The target was a STAS domain-containing protein from Streptacidiphilus.

Target sequence: MNHDQDRDRLSAPHSPGAGQPGTCTCETPPGGVLLYRLRGDHLGSIDFDKPLDGFRAVLVDFTDAGFFGSTALDALLGLRLDAQENGLPVHISAPPPLAARVLQLTGADTLFPRHASLDEALSALT

Starting nanobody, numbered sequentially along the chain: EVQLVESGGGLVQPGGSLRLSCAASGFTISTAVMAWFRQAPGKEREFVAESFDDGDTGYGASVVGRFTMSRDDSKNTVYLQMNSLRAEDTAVYYCAALVFLGPFRFFDYWGQGTLVTVSS

In silico complex, binder last:
């Protein structure tokens, strides 16, 4: 049996942000998008604390995220409820394998339009 | 009651090897995402390794190529084989389980930790 693909997966980081401290930063690119950038391992809750008025969509980018725990998922779901009350969709971009698996196994992936990259998400939203 | 019990920690010389075990009870690991974390004194808890429910694995950048995570479903146990150990690998190592209980909900459970000391 050929294990070249298995060897490469075993030797390489599975998630780009894995092993780094969790942070969440906010940006306002052109086009009315409220962008949250997740980096590192999110073992606790995430502060999605920006007012939603004046935006047409929220985007949560996972490009540099790693571990995504249950209280982080609760925060993301809470953001969706807040955005829904304001008539805004919440999109996600570039979930790494762990976050993607968590969203899939919980069924939460059905709640968030997903994009393969931040650039694709921004293009779709503008 | 969900429990995760780590064992196998100890003192080892640089360049040495150690195998950690995490015995799970109260759930079946075959349907869970299992992970190892570590926490060195004065530092935040750091991701080490993950094993998905389909058997796929992933590693943190600082350990990739040196550590290997595996499962034994018959013993409901996961392992972390640590090779080429360095002083910076000194930490309390924690087992974690992401257990999926229904729509939009999972719990992350944590063990008590096992101490690994890498020192001459």
């Amino acid at each position: 049996m050929n294990h070249d693909q298995d060897r490469d997966r075993l030797s390489a980081p599975h998630s780009p942000g894995a092993g780094q401290p969790g942070t969440c930063t906010c940006e306002t690119p052109p086009g009315g998008v409220l962008l949250y950038r997740l980096r590192g391992d999110h073992l606790g809750s995430i502060d999605f604390d920006k007012p939603l008025d004046g935006f047409r969509a929220v985007l949560v980018d996972f490009t540099d995220a790693g571990f995504f725990g249950s209280t982080a998922l609760d925060a993301l779901l809470g953001l969706r409820l807040d955005a829904q009350e304001n008539g805004l969709p919440v999109h996600i971009s570039a979930p790494p394998p762990l976050a993607a698996r968590v969203l899939q196994l919980t069924g939460a992936d059905t709640l968030f339009p997903r994009h393969a990259s931040l650039d694709e998400a921004l293009s779709a939203l503008t | 009651e969900v429990q995760l019990v780590e064992s196998g920690g100890g003192l080892v010389q640089p360049g040495g090897s150690l195998r950690l075990s995490c015995a799970a009870s109260g759930f079946t690991i075959s349907t869970a995402v299992m992970a190892w974390f570590r926490q060195a004194p004065g530092k935040e808890r750091e991701f080490v390794a993950e094993s998905f429910d389909d058997g796929d694995t992933g590693y943190g950048a600082s350990v990739v190529g040196r550590f290997t995570m595996s499962r034994d479903d018959s013993k409901n146990t996961v392992y972390l084989q640590m090779n080429s150990l360095r002083a910076e690998d000194t930490a309390v190592y924690y087992c974690a389980a992401l257990v999926f209980l229904g729509p939009f909900r999972f719990f992350d459970y944590w063990g008590q930790g096992t101490l690994v000391t890498v020192s001459s």

All structures and changes in binding described here were computed, not measured.

The first trial made V33I and D53E, following which the binder was predicted to hold the target more tightly. In CDR1, Val33 had only grazed the target, whereas the larger Ile33 rested against target Leu98 and Arg101. In CDR2, Glu53 kept the salt bridge that Asp53 had made with that arginine. Both edits lengthened a side chain while preserving its chemistry, and either could have supplied the gain. This design became the template, the best so far and the base for further edits.

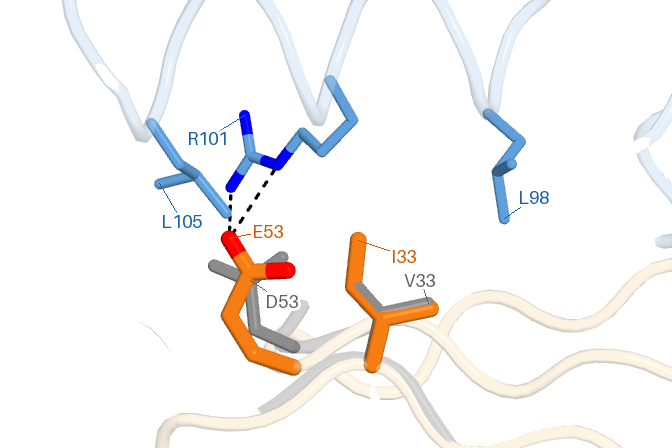
V33I and D53E, with old side chains in gray, new ones in orange, and target Leu98, Arg101 and Leu105 in blue. Throughout, dashed lines are the polar contacts of just the one model drawn; the text goes by what most predictions agree on, which may be fewer bonds.

Trial 2 combined F52D, G58D and F100A, which were expected to weaken binding. In CDR2, Asp52 gave up the ring's contacts with target Pro97 and Leu98 and paired with target Arg101, while binder Glu53 lost its own salt bridge. In CDR3, Ala100 retained target Leu105 but no longer reached Val102 or Thr106. Binder Asp58 added hydrogen bonds to target His14 and Ser15, apparently too little to offset the losses. The template stayed.

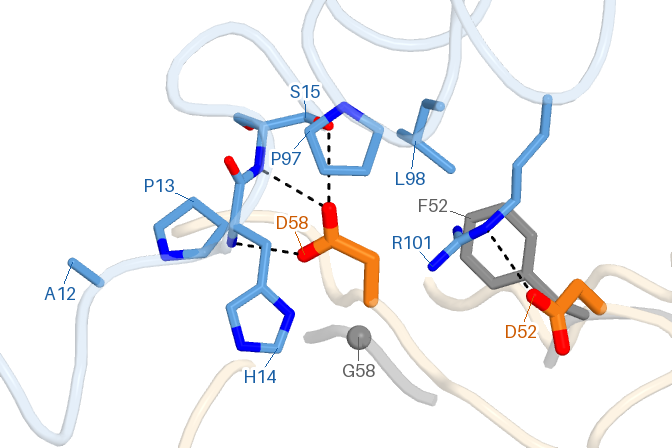
G58D and F52D, shown with target His14, Ser15, Pro97, Leu98 and Arg101.

For trial 3, F52D with F106Y, the predicted outcome was a large loss of affinity. In the template, Phe52 lay against target Pro97, Leu98 and Arg101, and Phe106 in CDR3 sat among target Gly69, Ser70, Leu73, Val102 and Thr106. The variant could not be placed reliably on the target, so no new contacts could explain the loss. Both edits were dropped.

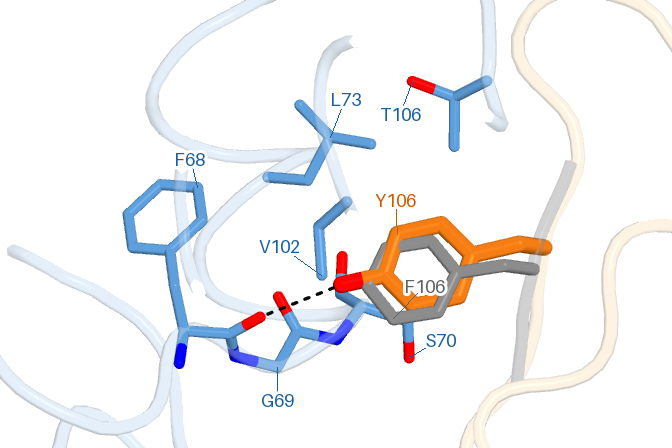
F106Y among target Gly69, Ser70, Leu73, Val102 and Thr106.

The trial 4 variant, E50S, F104H and D108E, was classed by prediction as affinity-preserving. Binder position 50, in CDR2, traded contact with target Leu98 for a hydrogen bond to target His14. In CDR3, His104 stayed against target Ala108 and Leu111 and kept the hydrogen bond to target Thr106, which joined two backbones and so needed no particular side chain. Binder Glu108 still bonded to target Ser70. Much of the interface thus survived, but with no advantage the edits were not adopted.

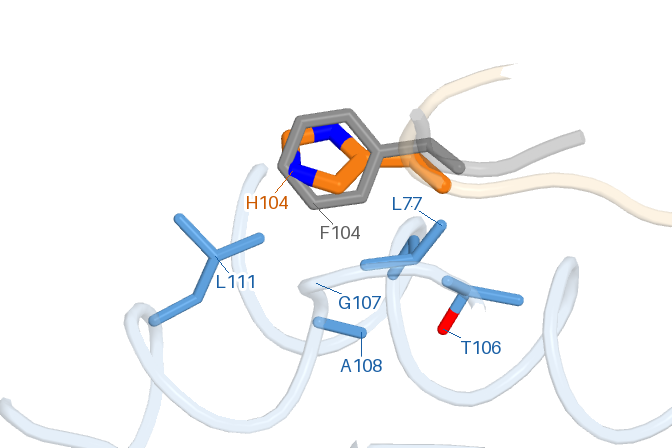
F104H beside target Thr106, Gly107, Ala108 and Leu111.

Following T57H in trial 5, the binder was predicted to bind about as tightly as the template. Thr57 in CDR2 had only brushed target Ala12, and the histidine found no lasting partner, so little seemed to be at stake. The threonine stayed.

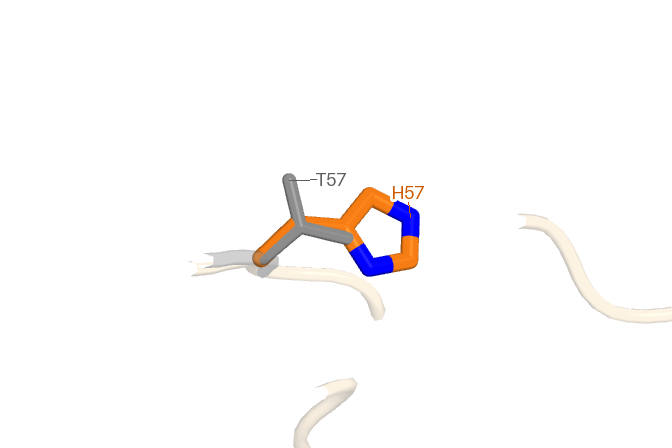
T57H, with the old binder laid onto the new pose and no target residue near enough to draw.

In trial 6, E50A, F52V and F106Y were expected to weaken binding. Binder Ala50 still met target Leu98, but binder Val52 lost target Pro97 and Leu98. The new tyrosine hydrogen-bonded to target Asp74 while losing target Gly69 and Val102, and binder Phe100 also parted from that valine. One polar bond may have been poor compensation for the lost nonpolar contact, though no single edit could be blamed. None was kept.

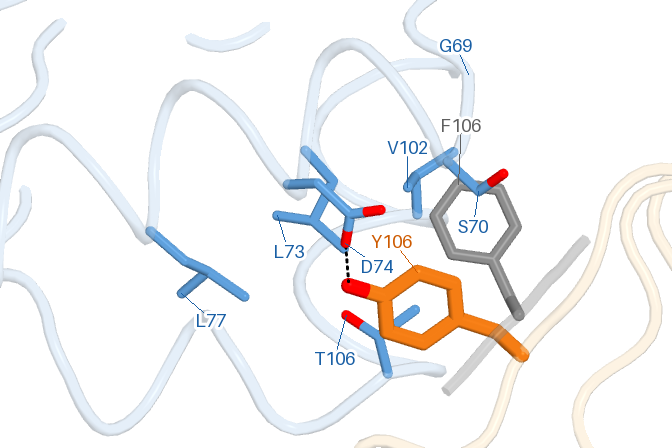
F106Y with target Ser70, Leu73, Asp74, Val102 and Thr106.

Trial 7 made I33R, F52T and L98F, and the prediction was a steep drop in affinity. The template's Ile33 and Phe52 had both touched target Leu98 and Arg101, while the binder's own Leu98, in CDR3, touched target Phe67. An arginine placed near target Arg101 might have been repelled, but without a dependable model of the complex this remained a guess. The template was unchanged.

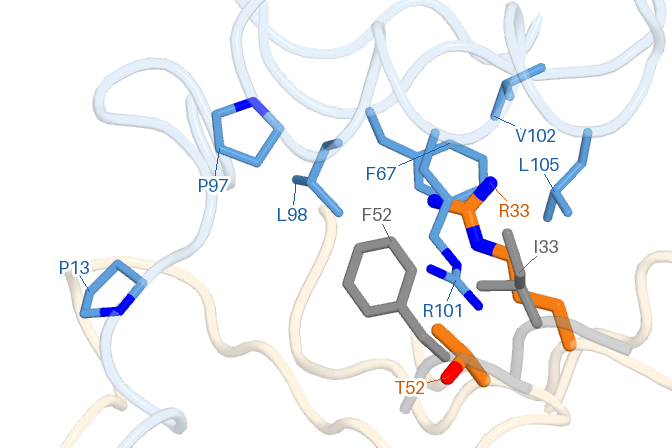
I33R and F52T, shown with target Pro97, Leu98, Arg101 and Leu105.

Variant F106W, in trial 8, was modelled as strongly affinity-lowering. The tryptophan kept target Ser70, Leu73 and Thr106 but lost Gly69 and Val102, and binder Phe100 again came away from target Val102. Because this edit stood alone, it suggested that the site had too little room for a double ring. It was discarded.

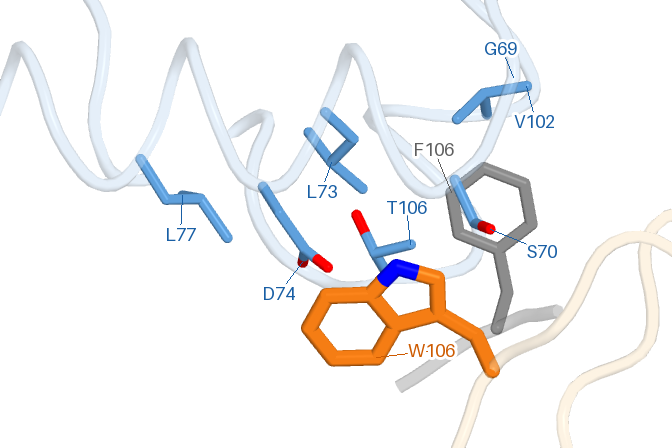
F106W among target Gly69, Ser70, Leu73, Val102 and Thr106.

After Y59L in trial 9, predicted binding was about as tight as the template's. Tyr59 in CDR2 had leaned on target Ala12, whereas the leucine only skimmed target Leu10, Ala12, Pro13 and His14. The aromatic ring appeared dispensable here, but the edit offered no gain and was left out.

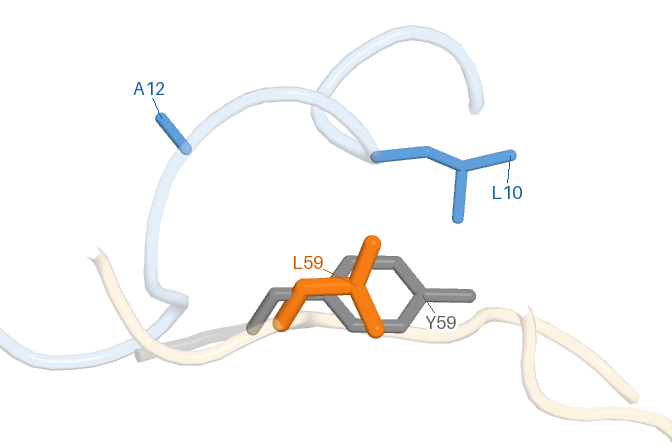
Y59L near target Leu10 and Ala12.

E53T, in trial 10, was expected to weaken binding greatly. Binder Glu53 had formed a salt bridge with target Arg101, and the short, neutral threonine scarcely reached it. With no other edit to cloud the comparison, this was good evidence that the charge pair mattered. The glutamate stayed.

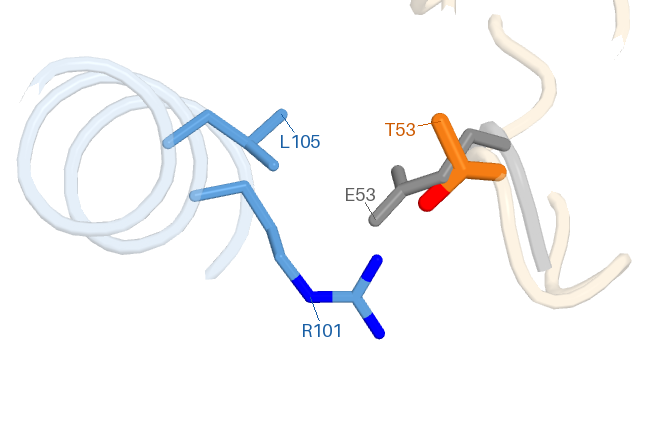
E53T beside target Arg101 and Leu105.

For F100I in trial 11, the predicted outcome was essentially no change in affinity. Binder Phe100 had covered target Val102, Leu105 and Thr106, of which the isoleucine kept only Leu105. The binder also shifted, and its framework Arg45 left target Leu43. The contacts did not explain why this cost so little, although isoleucine did preserve a sizeable hydrophobic group. The template kept Phe100.

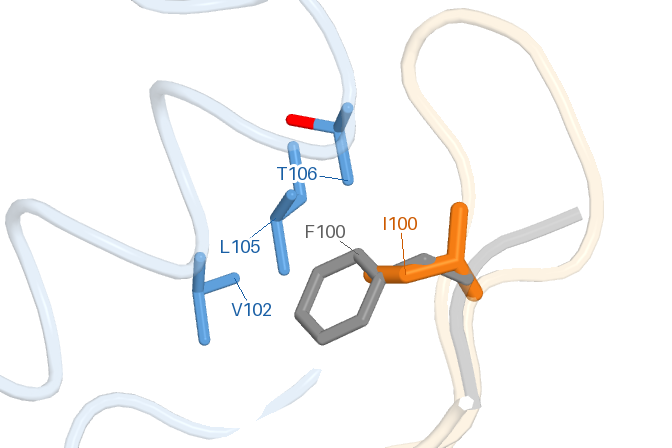
F100I with target Val102, Leu105 and Thr106.

The trial 12 variant, T57Y with Y59G, was computed to be affinity-lowering. Binder Tyr57 gained contact with target Leu10, but binder Gly59 hardly met target Ala12, and framework Glu46 lost target Gly19. Since leucine had been tolerated at position 59, removing the side chain altogether may have loosened CDR2, though the new tyrosine could also have been responsible. Neither edit was retained.

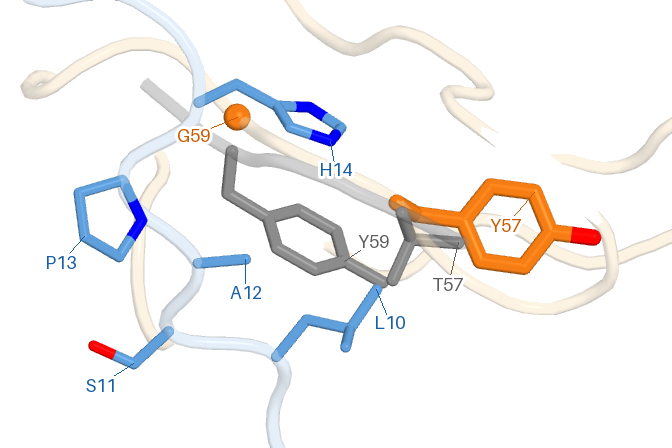
T57Y and Y59G along target Leu10 to His14.

Following F106V in trial 13, the binder was predicted to bind more tightly. The valine touched only target Ser70 and Thr106, giving up Gly69, Leu73 and Val102, while nearby binder Asp108 settled against target Gly69 and Ser70. Read alongside the tryptophan result, this suggested a cramped site where a smaller side chain let CDR3 sit more comfortably. A residue that touches many neighbours need not be the one that fits best. F106V entered the template.

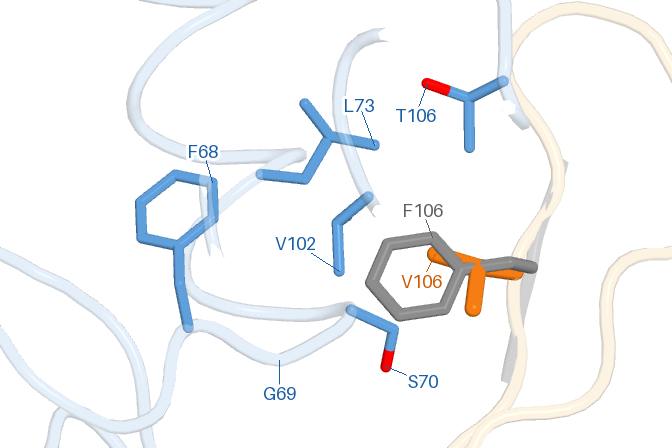
F106V among target Gly69, Ser70, Leu73, Val102 and Thr106.

In trial 14, F100N was expected to weaken binding. The asparagine hydrogen-bonded to the backbone of target Leu105 but surrendered the ring's packing against target Val102, Leu105 and Thr106. Elsewhere, binder Thr57 lost a backbone hydrogen bond to target His14. Given that isoleucine had been tolerated, this largely nonpolar helical surface probably needed hydrophobic cover more than an aromatic ring as such. Phe100 remained in the template.

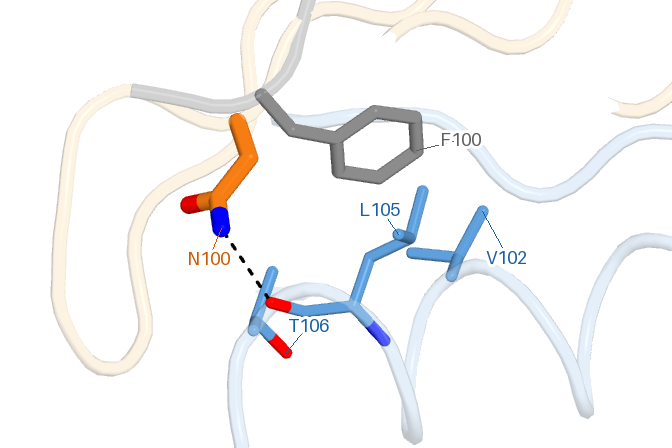
F100N with target Val102, Leu105 and Thr106.

Trial 15 brought together A32S, D56E and D108E, and the predicted outcome was a gain of affinity. Position 32 in CDR1 had no stable contact before or after. In CDR2, Glu56 lost the aspartate's salt bridge to target Arg9 and its hydrogen bond to target His14. Binder Glu108 kept the hydrogen bonds to the side chain and backbone of target Ser70, and binder Val106 exchanged target Thr106 for Leu73. These contacts did not account for the gain, and no edit could be credited alone. All three joined the template.

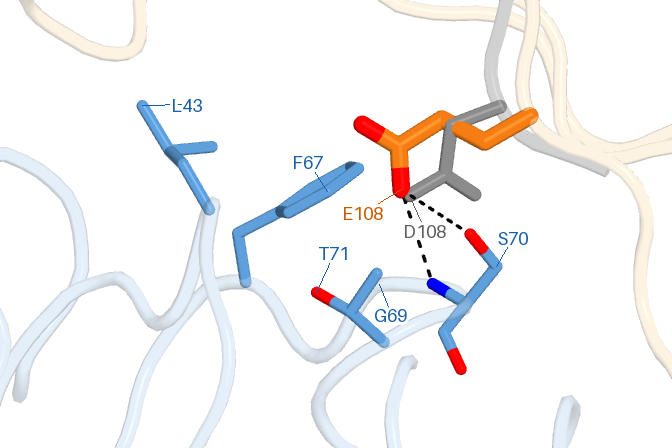
D108E near target Leu43, Phe67, Gly69, Ser70 and Thr71.

In trial 16, the variant carrying F52Y and G58D was predicted to be sharply affinity-lowering. Binder Tyr52 kept target Pro97 and Leu98, hydrogen-bonded to the latter's backbone and reached target Arg101, while binder Asp58 met target Pro13 and His14. Farther away, binder Val106 lost target Leu73 and framework Trp110 lost target Leu43. The local contacts gave no clear reason for so large a loss, though partly burying a hydroxyl or a charge can be costly. The edits were set aside.

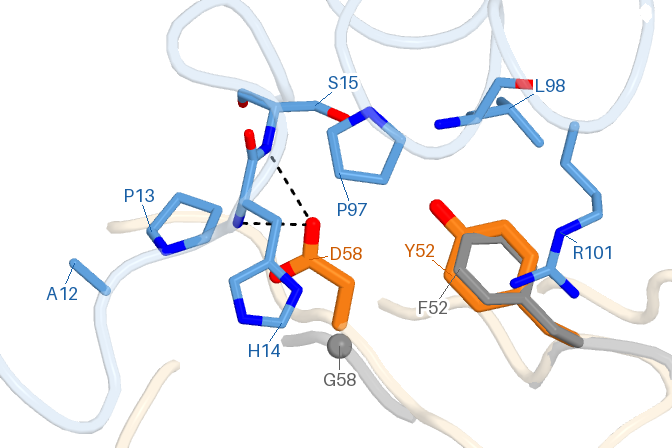
F52Y and G58D, shown with target Pro13, His14, Pro97, Leu98 and Arg101.

With P103L in trial 17, the binder was expected to bind about as tightly as the template. Pro103 in CDR3 had only glanced off target Thr106, and the leucine made similarly faint contact with target Thr106 and Gly107. Its extra nonpolar surface apparently found little to cover, and the proline stayed.

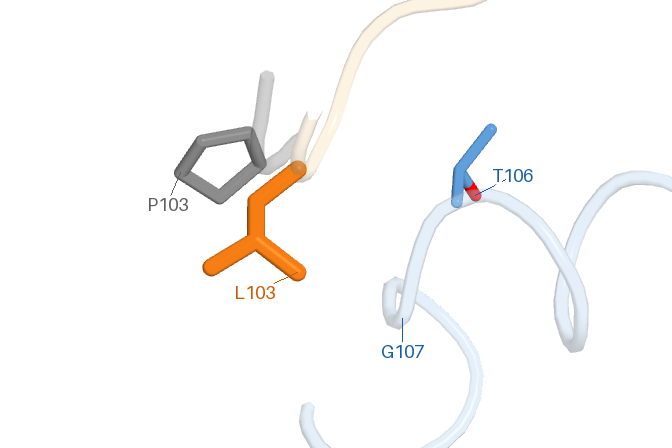
P103L beside target Thr106 and Gly107.

Trial 18 combined I33D, F52L and G58S, which were expected to weaken binding severely. Binder Asp33 formed a salt bridge with target Arg101, but binder Glu53 lost its own, as it had in trial 2. Binder Leu52 touched that arginine in place of target Pro97 and Leu98, and binder Ser58 made only passing contact with target Leu98. The binder shifted, losing contacts between CDR3 and target Val102 and Leu73. Competition for the arginine and removal of the ring may both have contributed. The template stood.

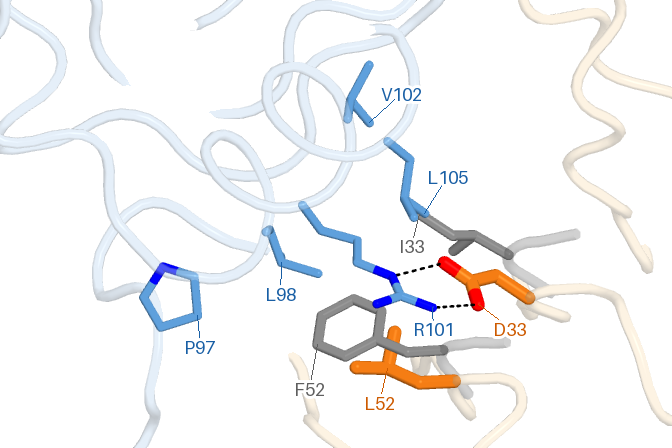
F52L and I33D with target Pro97, Leu98, Arg101, Val102 and Leu105.

The best design overall was the template from trial 15, carrying A32S, V33I, D53E, D56E, F106V and D108E. It was predicted to bind far better than the starting nanobody, and its interface was modelled with confidence.

Final sequence: EVQLVESGGGLVQPGGSLRLSCAASGFTISTSIMAWFRQAPGKEREFVAESFEDGETGYGASVVGRFTMSRDDSKNTVYLQMNSLRAEDTAVYYCAALVFLGPFRVFEYWGQGTLVTVSS

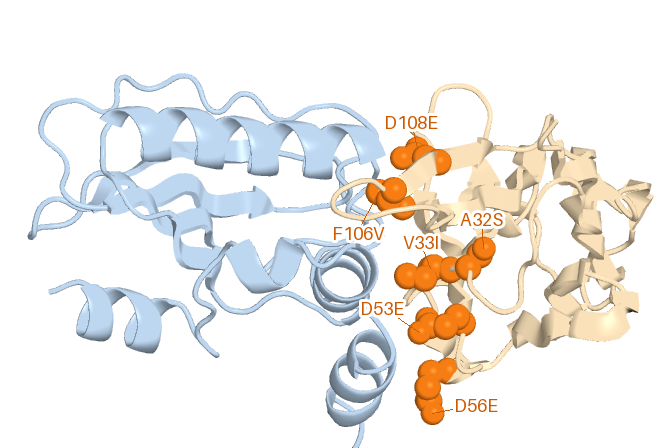
The whole final complex, with the target in pale blue, the binder in pale orange and side chains that differ from the start as orange spheres.

Taken together, the predictions favored a binder that covered the target's helical stretch from Pro97 to Thr106 with nonpolar side chains and offered its Arg101 one acidic partner. That acid belonged at binder position 53, accompanied by isoleucine at 33 and phenylalanine at 52. Every variant that replaced Phe52 fared worse, although each carried other edits too. Binder position 100 called for a substantial hydrophobic residue, either phenylalanine or isoleucine.

Near target Ser70 and Leu73, the predictions preferred a small hydrophobic valine at binder position 106, with aspartate or glutamate at 108 hydrogen-bonding to the serine. Binder position 104 held a backbone bond to target Thr106 as either phenylalanine or histidine. Framework Phe37 and Trp110 covered target Leu43, and binder Phe37 and Leu98 covered target Phe67, though no trial isolated their contributions. Single edits at binder positions 57, 59 and 103 made little difference.

The clearest things to avoid in the binder, by these predictions, were added bulk at 106, loss of the acid at 53 and a small polar residue at 100. Combined edits also cautioned, less directly, against aspartate at 58 and against a second acid at 33 or 52, which appeared to take target Arg101 away from the partner it already had.